The surface this nanobody covered was mostly helical: a stretch near the N-terminus of a Bacteroidota nucleotidyltransferase domain-containing protein, plus a later helix and the loop leaving it. It offered a small hydrophobic patch surrounded by acidic and basic side chains.

Target sequence: MNIVETVKKEINKISANNDVILFGSRARGDHKRESDWDFLILLGKDAISKKEKKEIRERLYEIELATDQVISSIIHTKSEWEKRAVTPIYQIIKEQGFRA

Starting nanobody: QVQLVESGGGLVQAGASLRLSCAASGSISDSGLGAMGWYRQAPGKQRELVAAIRLLSDSINYADSVKGRFTISRDRAKNMVYLQMNSLKPEDTAVYYCNFLQISNNGLYSSWGQGTQVTVSS

A model of the two together, with the target as the first chain:
């Protein structure tokens, strides 16, 4: 099982209504061996508690340990993310992102 | 299934040493993705990583609070993981858990030992 599928499955266990989107050099295909795995994680709820965000970060860290990879993440609600539609990062992810 | 059995905990004075052992049994593959290591949890605190060894690369992570004092190692032939704890401090008092992480078709698979108590008196 690859790292993208693993991240999606672990996020599903924490919050079933989610999107996991790979972006950055791994999504573009111009990465180096040591490049980060960049994920946008969107939860389909009104707010994300501090406890829930911590649980997500801890699970991603365990995946880093198991895969010997580096994971970088952006965590938002779906509605919070849509408010950022005018930002360059939103457009980059919309154009280049890979939905897991 | 992987089963983990810790040993080596106890009550010691500050400055002493202890060596924890973790025996792993079941299907373990060094060719697969995964990690083995030690976590600890003190009363009223959250579980924290102490040290881990990655199964494929043998690379090691230590918590900053134990770096230079603790050494993690393993014996692949015996499926053992060890934690040598030197210069023990009262702040190291916790239940220490052996942990096995593996990637499966169902995502991350995590196995935990029952824990072994380490108590460091001043």
């Amino acid at each position: 099982m690859n790292i993208v599928e693993t991240v999606k499955k672990e996020i599903n266990k924490i919050s079933a209504n989610n999107d996991v989107i790979l972006f950055g050099s791994r999504a573009r295909g111009d990465h180096k061996r040591e490049s980060d795995w960049d994920f946008l994680i969107l939860l389909g709820k009104d707010a994300i508690s501090k406890k829930e965000k911590k649980e997500i970060r801890e699970r991603l860290y365990e995946i880093e340990l198991a895969t010997d990879q580096v994971i970088s993440s952006i965590i938002h609600t779906k509605s919070e993310w849509e408010k950022r539609a005018v930002t360059p990062i939103y457009q980059i992810i919309k154009e280049q992102g890979f939905r897991a | 299934q992987v089963q983990l059995v810790e040993s080596g905990g106890g009550l010691v004075q500050a400055g002493a040493s202890l060596r924890l052992s973790c025996a792993a049994s079941g299907s373990i593959s060094d060719s697969g993705l995964g990690a083995m290591g030690w976590y600890r949890q003190a009363p009223g605190k959250q579980r924290e990583l102490v040290a881990a060894i990655r199964l494929l690369s043998d690379s090691i992570n230590y918590a900053d609070s134990v770096k230079g004092r603790f050494t993690i190692s393993r014996d692949r032939a015996k499926n053992m993981v060890y934690l040598q704890m030197n210069s023990l401090k009262p702040e190291d008092t916790a239940v220490y858990y052996c942990n096995f992480l593996q990637i499966s078709n169902n995502g991350l698979y995590s196995s935990w030992g029952q824990g072994t108590q380490v108590t460091v008196s001043s």

Numbering ran sequentially along each chain, with no antibody scheme. All structures and binding effects were computed with a model, and none was measured.

At the start, the binder's CDR1 lay against target L65, A66 and T67, CDR2 reached target Y61, L65 and D68, and CDR3 spanned both helices. Binder framework residues Q46 and L49 met target K54 and Y61, respectively. Each candidate was made by swapping binder residues in the template, meaning the best design so far.

## Candidate 1: I103F and G107Y

In CDR3, I103 had rested against target A66 and T67, while G107 grazed target M1, T6, K9 and E10. Making both aromatic was predicted to weaken binding greatly, and the template stayed unchanged. No reliable pose emerged. The rings may have crowded the interface, but neither swap was tested alone.

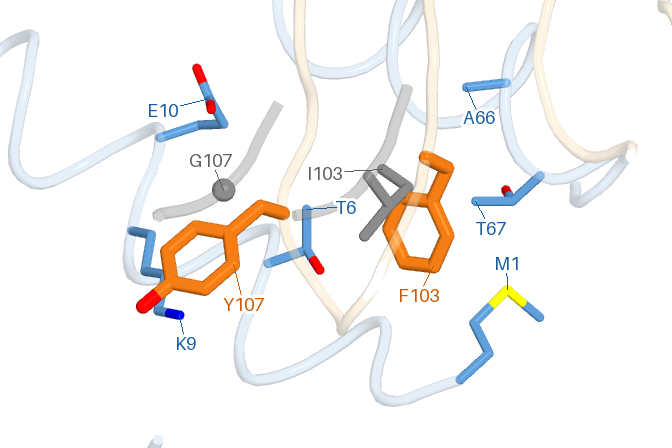
I103F and G107Y near target M1, T6, K9, E10, A66 and T67, with old side chains gray, new ones orange and target residues blue. Only one of the repeated predictions is pictured each time, with dashes for its possible hydrogen bonds; the text follows the consensus of the predictions, so the two can differ.

## Candidate 2: S104P

CDR3 residue S104 had only brushed target M1. Proline left predicted binding about the same and was not kept. It made no lasting contact itself, and nearby gains and losses may have cancelled: binder N106, for example, traded its hydrogen bond with target K13 for one with target N2.

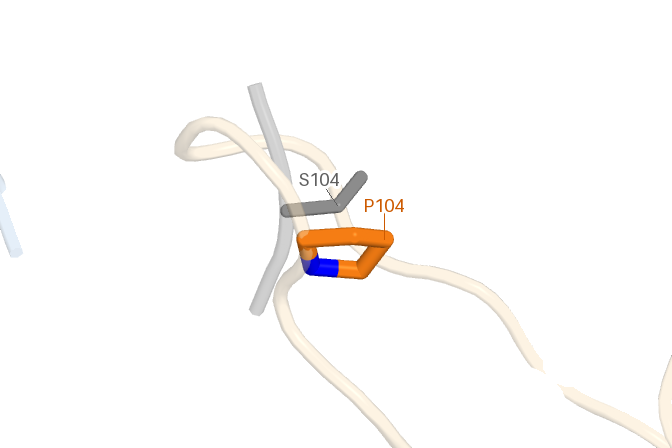
S104P, with no target residue close enough to draw.

## Candidate 3: L101P

L101 in CDR3 had leaned on target E62 and L65. The proline variant was expected to be a weaker binder and was dropped. Its placement was uncertain, but proline has less reach than leucine and restricts the backbone, and either could have mattered.

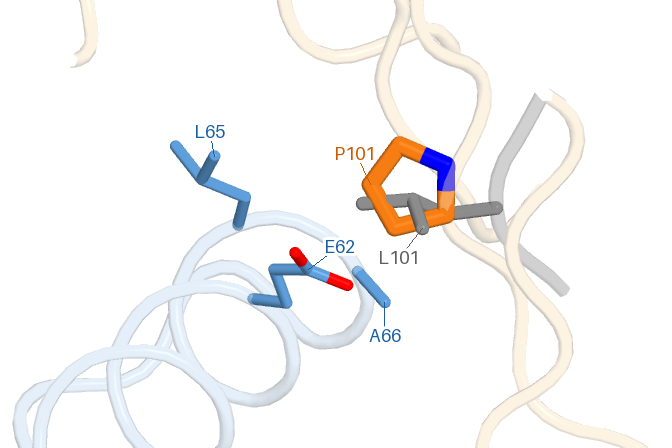
L101P beside target E62, L65 and A66.

## Candidate 4: L108F

L108 in CDR3 had touched target E10 and E62, and its backbone hydrogen-bonded to E10. Phenylalanine made little difference to predicted binding, so the template kept leucine. The ring spread across target T6, E10, R59, E62 and I63, but hydrogen bonds to target E10, K54 and Y61 disappeared, perhaps offsetting the broader packing.

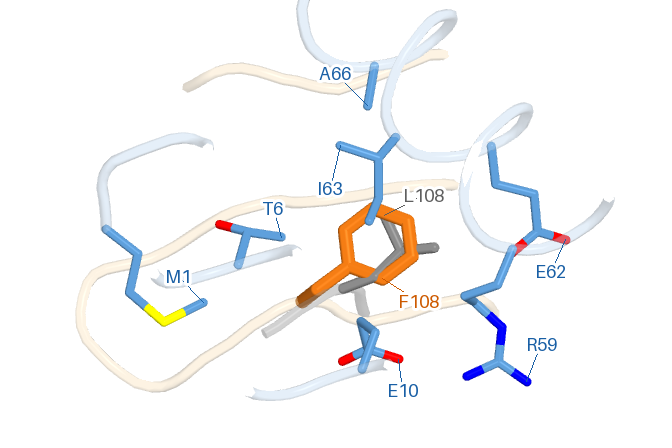
L108F among target M1, T6, E10, R59, E62, I63 and A66.

## Candidate 5: R54D and S104N

R54 in CDR2 had formed a salt bridge with target D68 and a hydrogen bond to the backbone of target L65, while S104 skimmed target M1. Together the swaps were predicted to diminish binding sharply and were discarded. There was no dependable pose, although replacing D68's positive partner with another acid was a plausible cause.

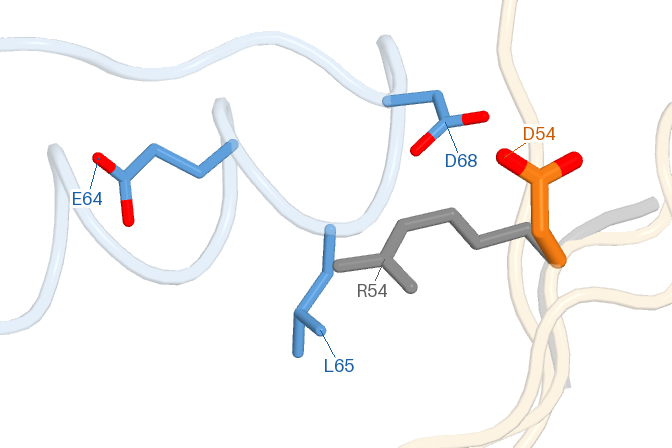
R54D laid onto the earlier design's pose, near target E64, L65 and D68.

## Candidate 6: L108P

Proline replaced the leucine that sat against target E10 and E62. This was predicted to weaken binding, and the template stood. The complex could not be placed with confidence. Proline lacks an amide hydrogen and can reshape a loop, so it may have disrupted the backbone hydrogen bond to E10.

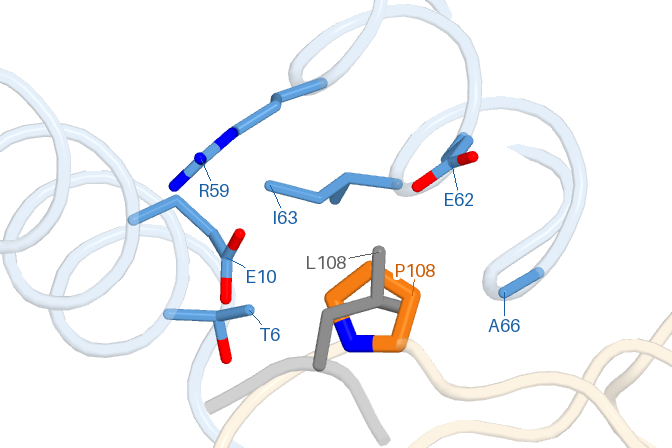
L108P with target T6, E10, R59, E62, I63 and A66.

## Candidate 7: L101G

This swap removed the side chain contacting target E62 and L65. The candidate was expected to be a much weaker binder and was set aside. No trustworthy pose resulted. Read alongside the proline result, it suggested that leucine's hydrophobic bulk mattered, with glycine retaining even less of it.

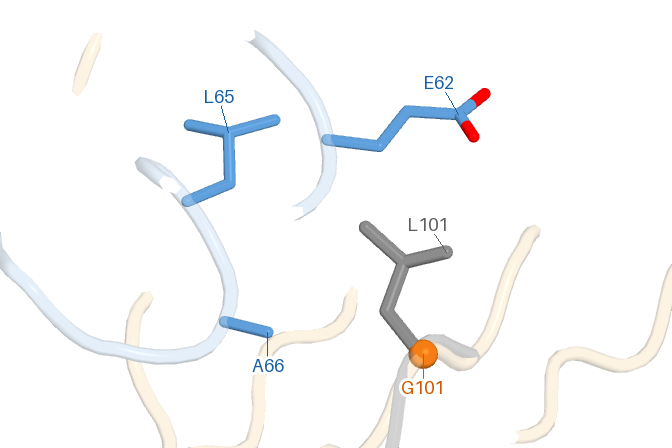
L101G overlaid on the earlier pose, beside target E62, L65 and A66.

## Candidate 8: N105D and N106T

These CDR3 asparagines had made backbone hydrogen bonds to target K9 and K13, respectively. Predicted binding was essentially unchanged, and neither swap was retained. T106 preserved the K13 bond, as a backbone contact can, while D105 only grazed target M1 and K9, forming no salt bridge.

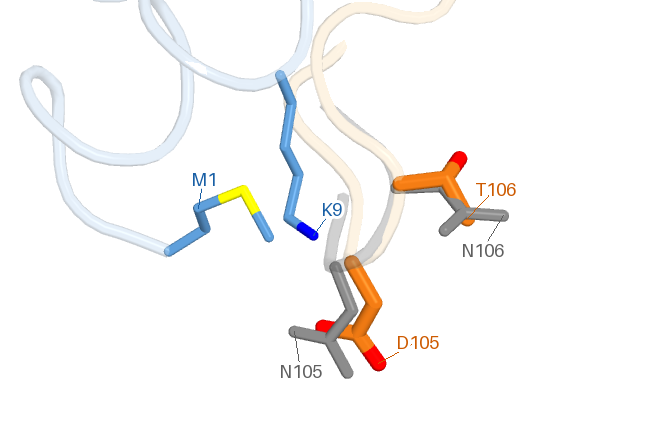
N105D and N106T near target M1 and K9.

## Candidate 9: L108W

Tryptophan took the place of the leucine lying against target E10 and E62. It was predicted to diminish binding severely and was not adopted. The model settled on no clear pose. Since phenylalanine had been tolerated, the larger indole probably exceeded the available room.

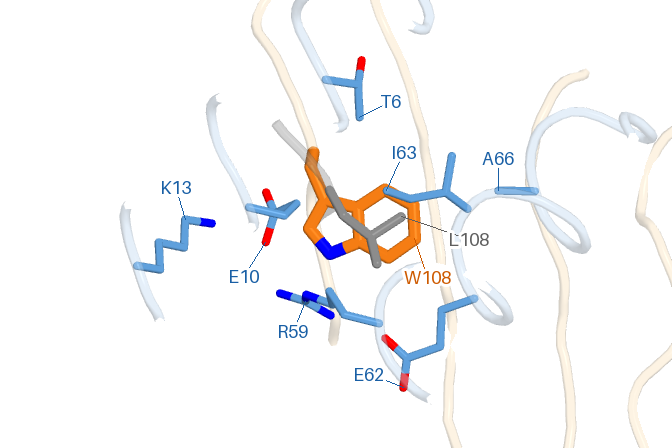
L108W among target T6, E10, K13, R59, E62, I63 and A66.

## Candidate 10: Q102Y

Q102 in CDR3 had made no persistent contact with the target. Tyrosine was predicted to strengthen binding, and this candidate became the template. Y102 had no stable target contact either, so the contacts did not explain the gain. An effect on loop shape was one possibility.

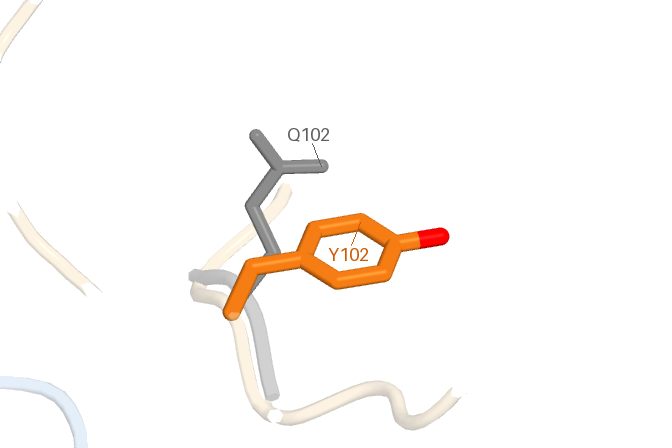
Q102Y, with no target residue within drawing distance.

## Candidate 11: N106L and L108F

In the Y102 template, N106 had hydrogen-bonded through its backbone to target K13, and L108 touched target E10 and E62. The pair was predicted to weaken binding substantially and was dropped. F108 packed as in candidate 4, while L106 lost steady contact and binder S57 lost its bond to target D68. Suspicion fell on N106L or the combination, although L108F had been neutral only in the earlier template.

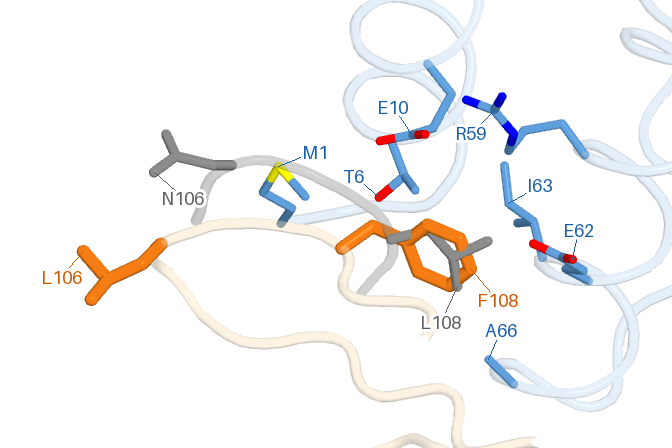
N106L and L108F with target M1, T6, E10, R59, E62, I63 and A66.

## Candidate 12: L33F and G34L

In CDR1, L33 had lightly touched target A66 and T67, and G34 shared a backbone-to-backbone hydrogen bond with A66. This candidate was expected to be a far weaker binder and went no further. Its pose was unresolved. Such a close backbone approach may have required glycine, though G34L was not isolated.

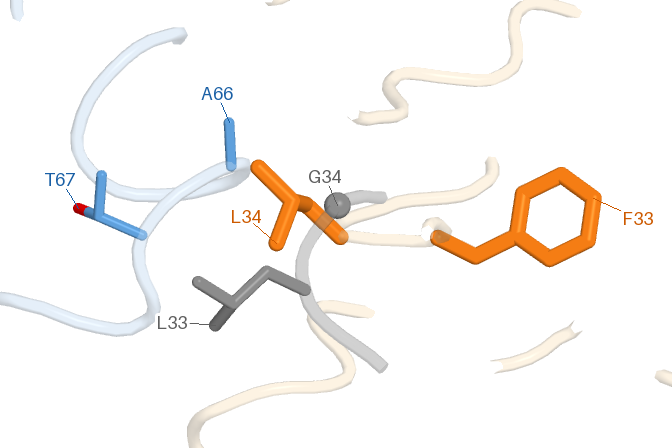
L33F and G34L laid onto the earlier pose, beside target A66 and T67.

## Candidate 13: R54E and I103V

R54 had contacted target L65 and paired with target D68, while I103 lay against target T6, A66 and T67. The swaps were predicted to diminish binding greatly, leaving the template in place. E54 put a negative charge beside D68, and V103 touched target M1 instead of the former partners. Repulsion fitted both acidic swaps at position 54, but lost CDR3 packing could also have contributed.

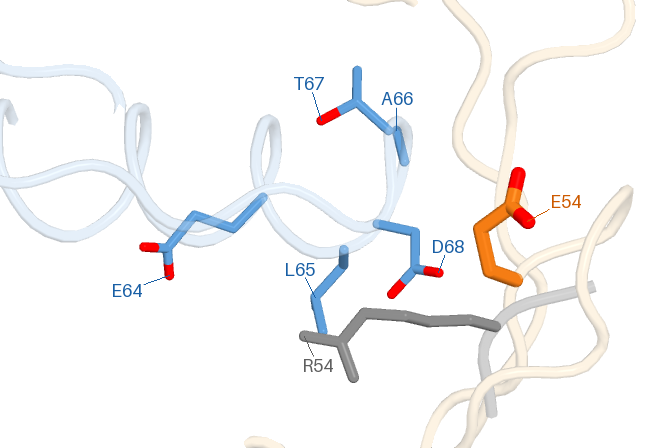
R54E near target E64, L65, A66, T67 and D68.

## Candidate 14: L33Y and S59R

L33 had skimmed target A66 and T67, and S59 in CDR2 had just reached target D68. These swaps were predicted to boost binding, and both joined Y102 in the template. R59 formed a salt bridge with D68, binder L56 settled against the same aspartate, and Y33 only brushed A66. The added charge pairing was the likelier explanation, though the swaps were never separated.

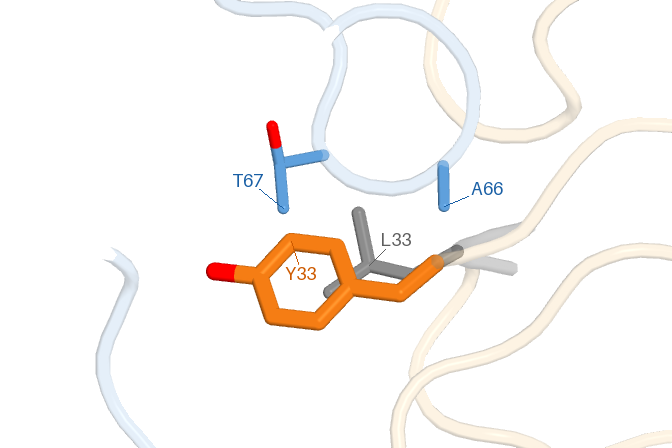
L33Y beside target A66 and T67.

## Candidate 15: N105V

N105 had held target K9 through a backbone hydrogen bond. With valine, predicted binding stayed about level, so asparagine remained. The bond survived, suggesting that it did not depend on the asparagine side chain.

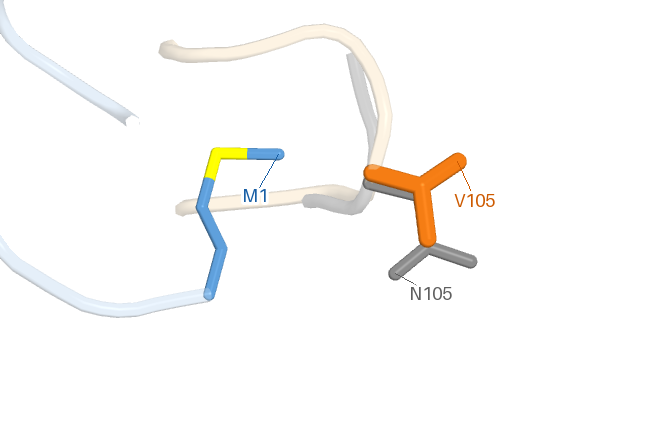
N105V near target M1.

## Candidate 16: R54F and S104M

R54 had rested on target L65 and salt-bridged to target D68, while S104 hardly reached target M1. The result was expected to be a much weaker binder and was discarded. F54 still touched L65 and D68 but could not pair charges, M104 found no steady partner, and binder A52, L56 and N61 lost packing. Bulk alone seemed a poor substitute for arginine, although S104M may have played a part.

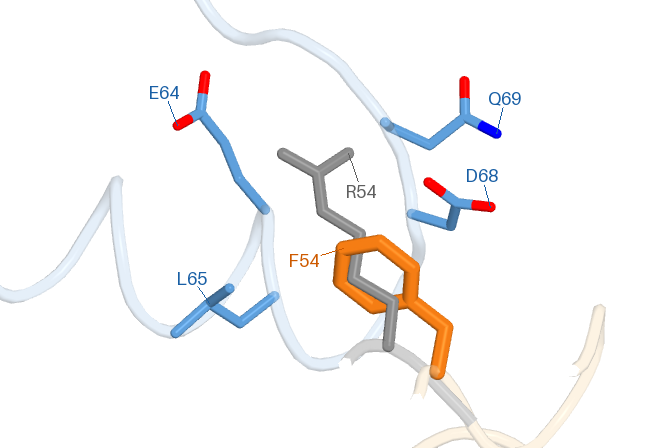
R54F with target E64, L65, D68 and Q69.

## Candidate 17: S57K and L108H

S57 in CDR2 had hydrogen-bonded to target D68, and L108 contacted target E10 and E62. The combination was predicted to weaken binding markedly and was not carried forward. No convincing pose was found. Lysine may have been too long for serine's place, or histidine too polar for leucine's.

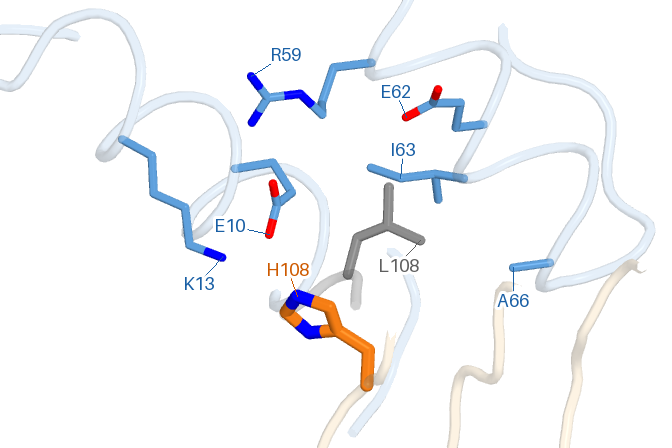
L108H overlaid on the earlier pose, among target E10, K13, R59, E62, I63 and A66.

## Candidate 18: D58G and G107E

D58 in CDR2 had no regular target contact, and G107 lightly touched target M1, T6, K9, E10 and K13. The candidate was expected to be a stronger binder and became the template. E107 formed a salt bridge with K13 despite lying near the like-charged E10, while G58 made no steady contact. The bridge may have helped, as may removing an acid from the loop facing target D68.

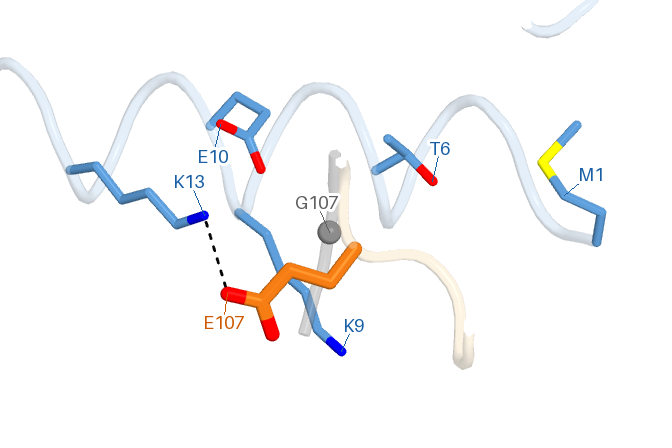
G107E near target M1, T6, K9, E10 and K13.

## The resulting design

Candidate 18 was the best overall, carrying L33Y, D58G, S59R, Q102Y and G107E. It was expected to be a far stronger binder than the starting nanobody, and its interface was modelled with confidence.

Final sequence: QVQLVESGGGLVQAGASLRLSCAASGSISDSGYGAMGWYRQAPGKQRELVAAIRLLSGRINYADSVKGRFTISRDRAKNMVYLQMNSLKPEDTAVYYCNFLYISNNELYSSWGQGTQVTVSS

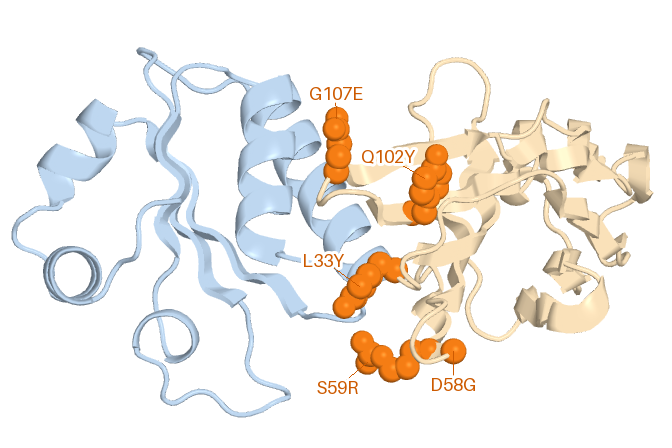
The whole final complex, with the target pale blue, the binder pale orange and side chains that differ from the start as orange spheres.

The predictions favored a close fit over target L65 and A66, with matching charges on either side. In the center, that meant leucine at binder position 101 and probably glycine at 34. Target D68 was best served by binder R54 and R59 alongside the small hydrogen-bonding S57, and target K13 by binder E107, although these preferences came from paired swaps. Tyrosine was favored at binder position 102 for reasons the contacts left open, position 108 accepted leucine or, as a lone swap, phenylalanine, and 104 and 105 showed some tolerance.

On the binder, the predictions argued against glycine or proline at 101 and proline or tryptophan at 108. More tentatively, they disfavored losing the positive charge at 54, adding bulk at 34, or placing aromatic rings at both 103 and 107.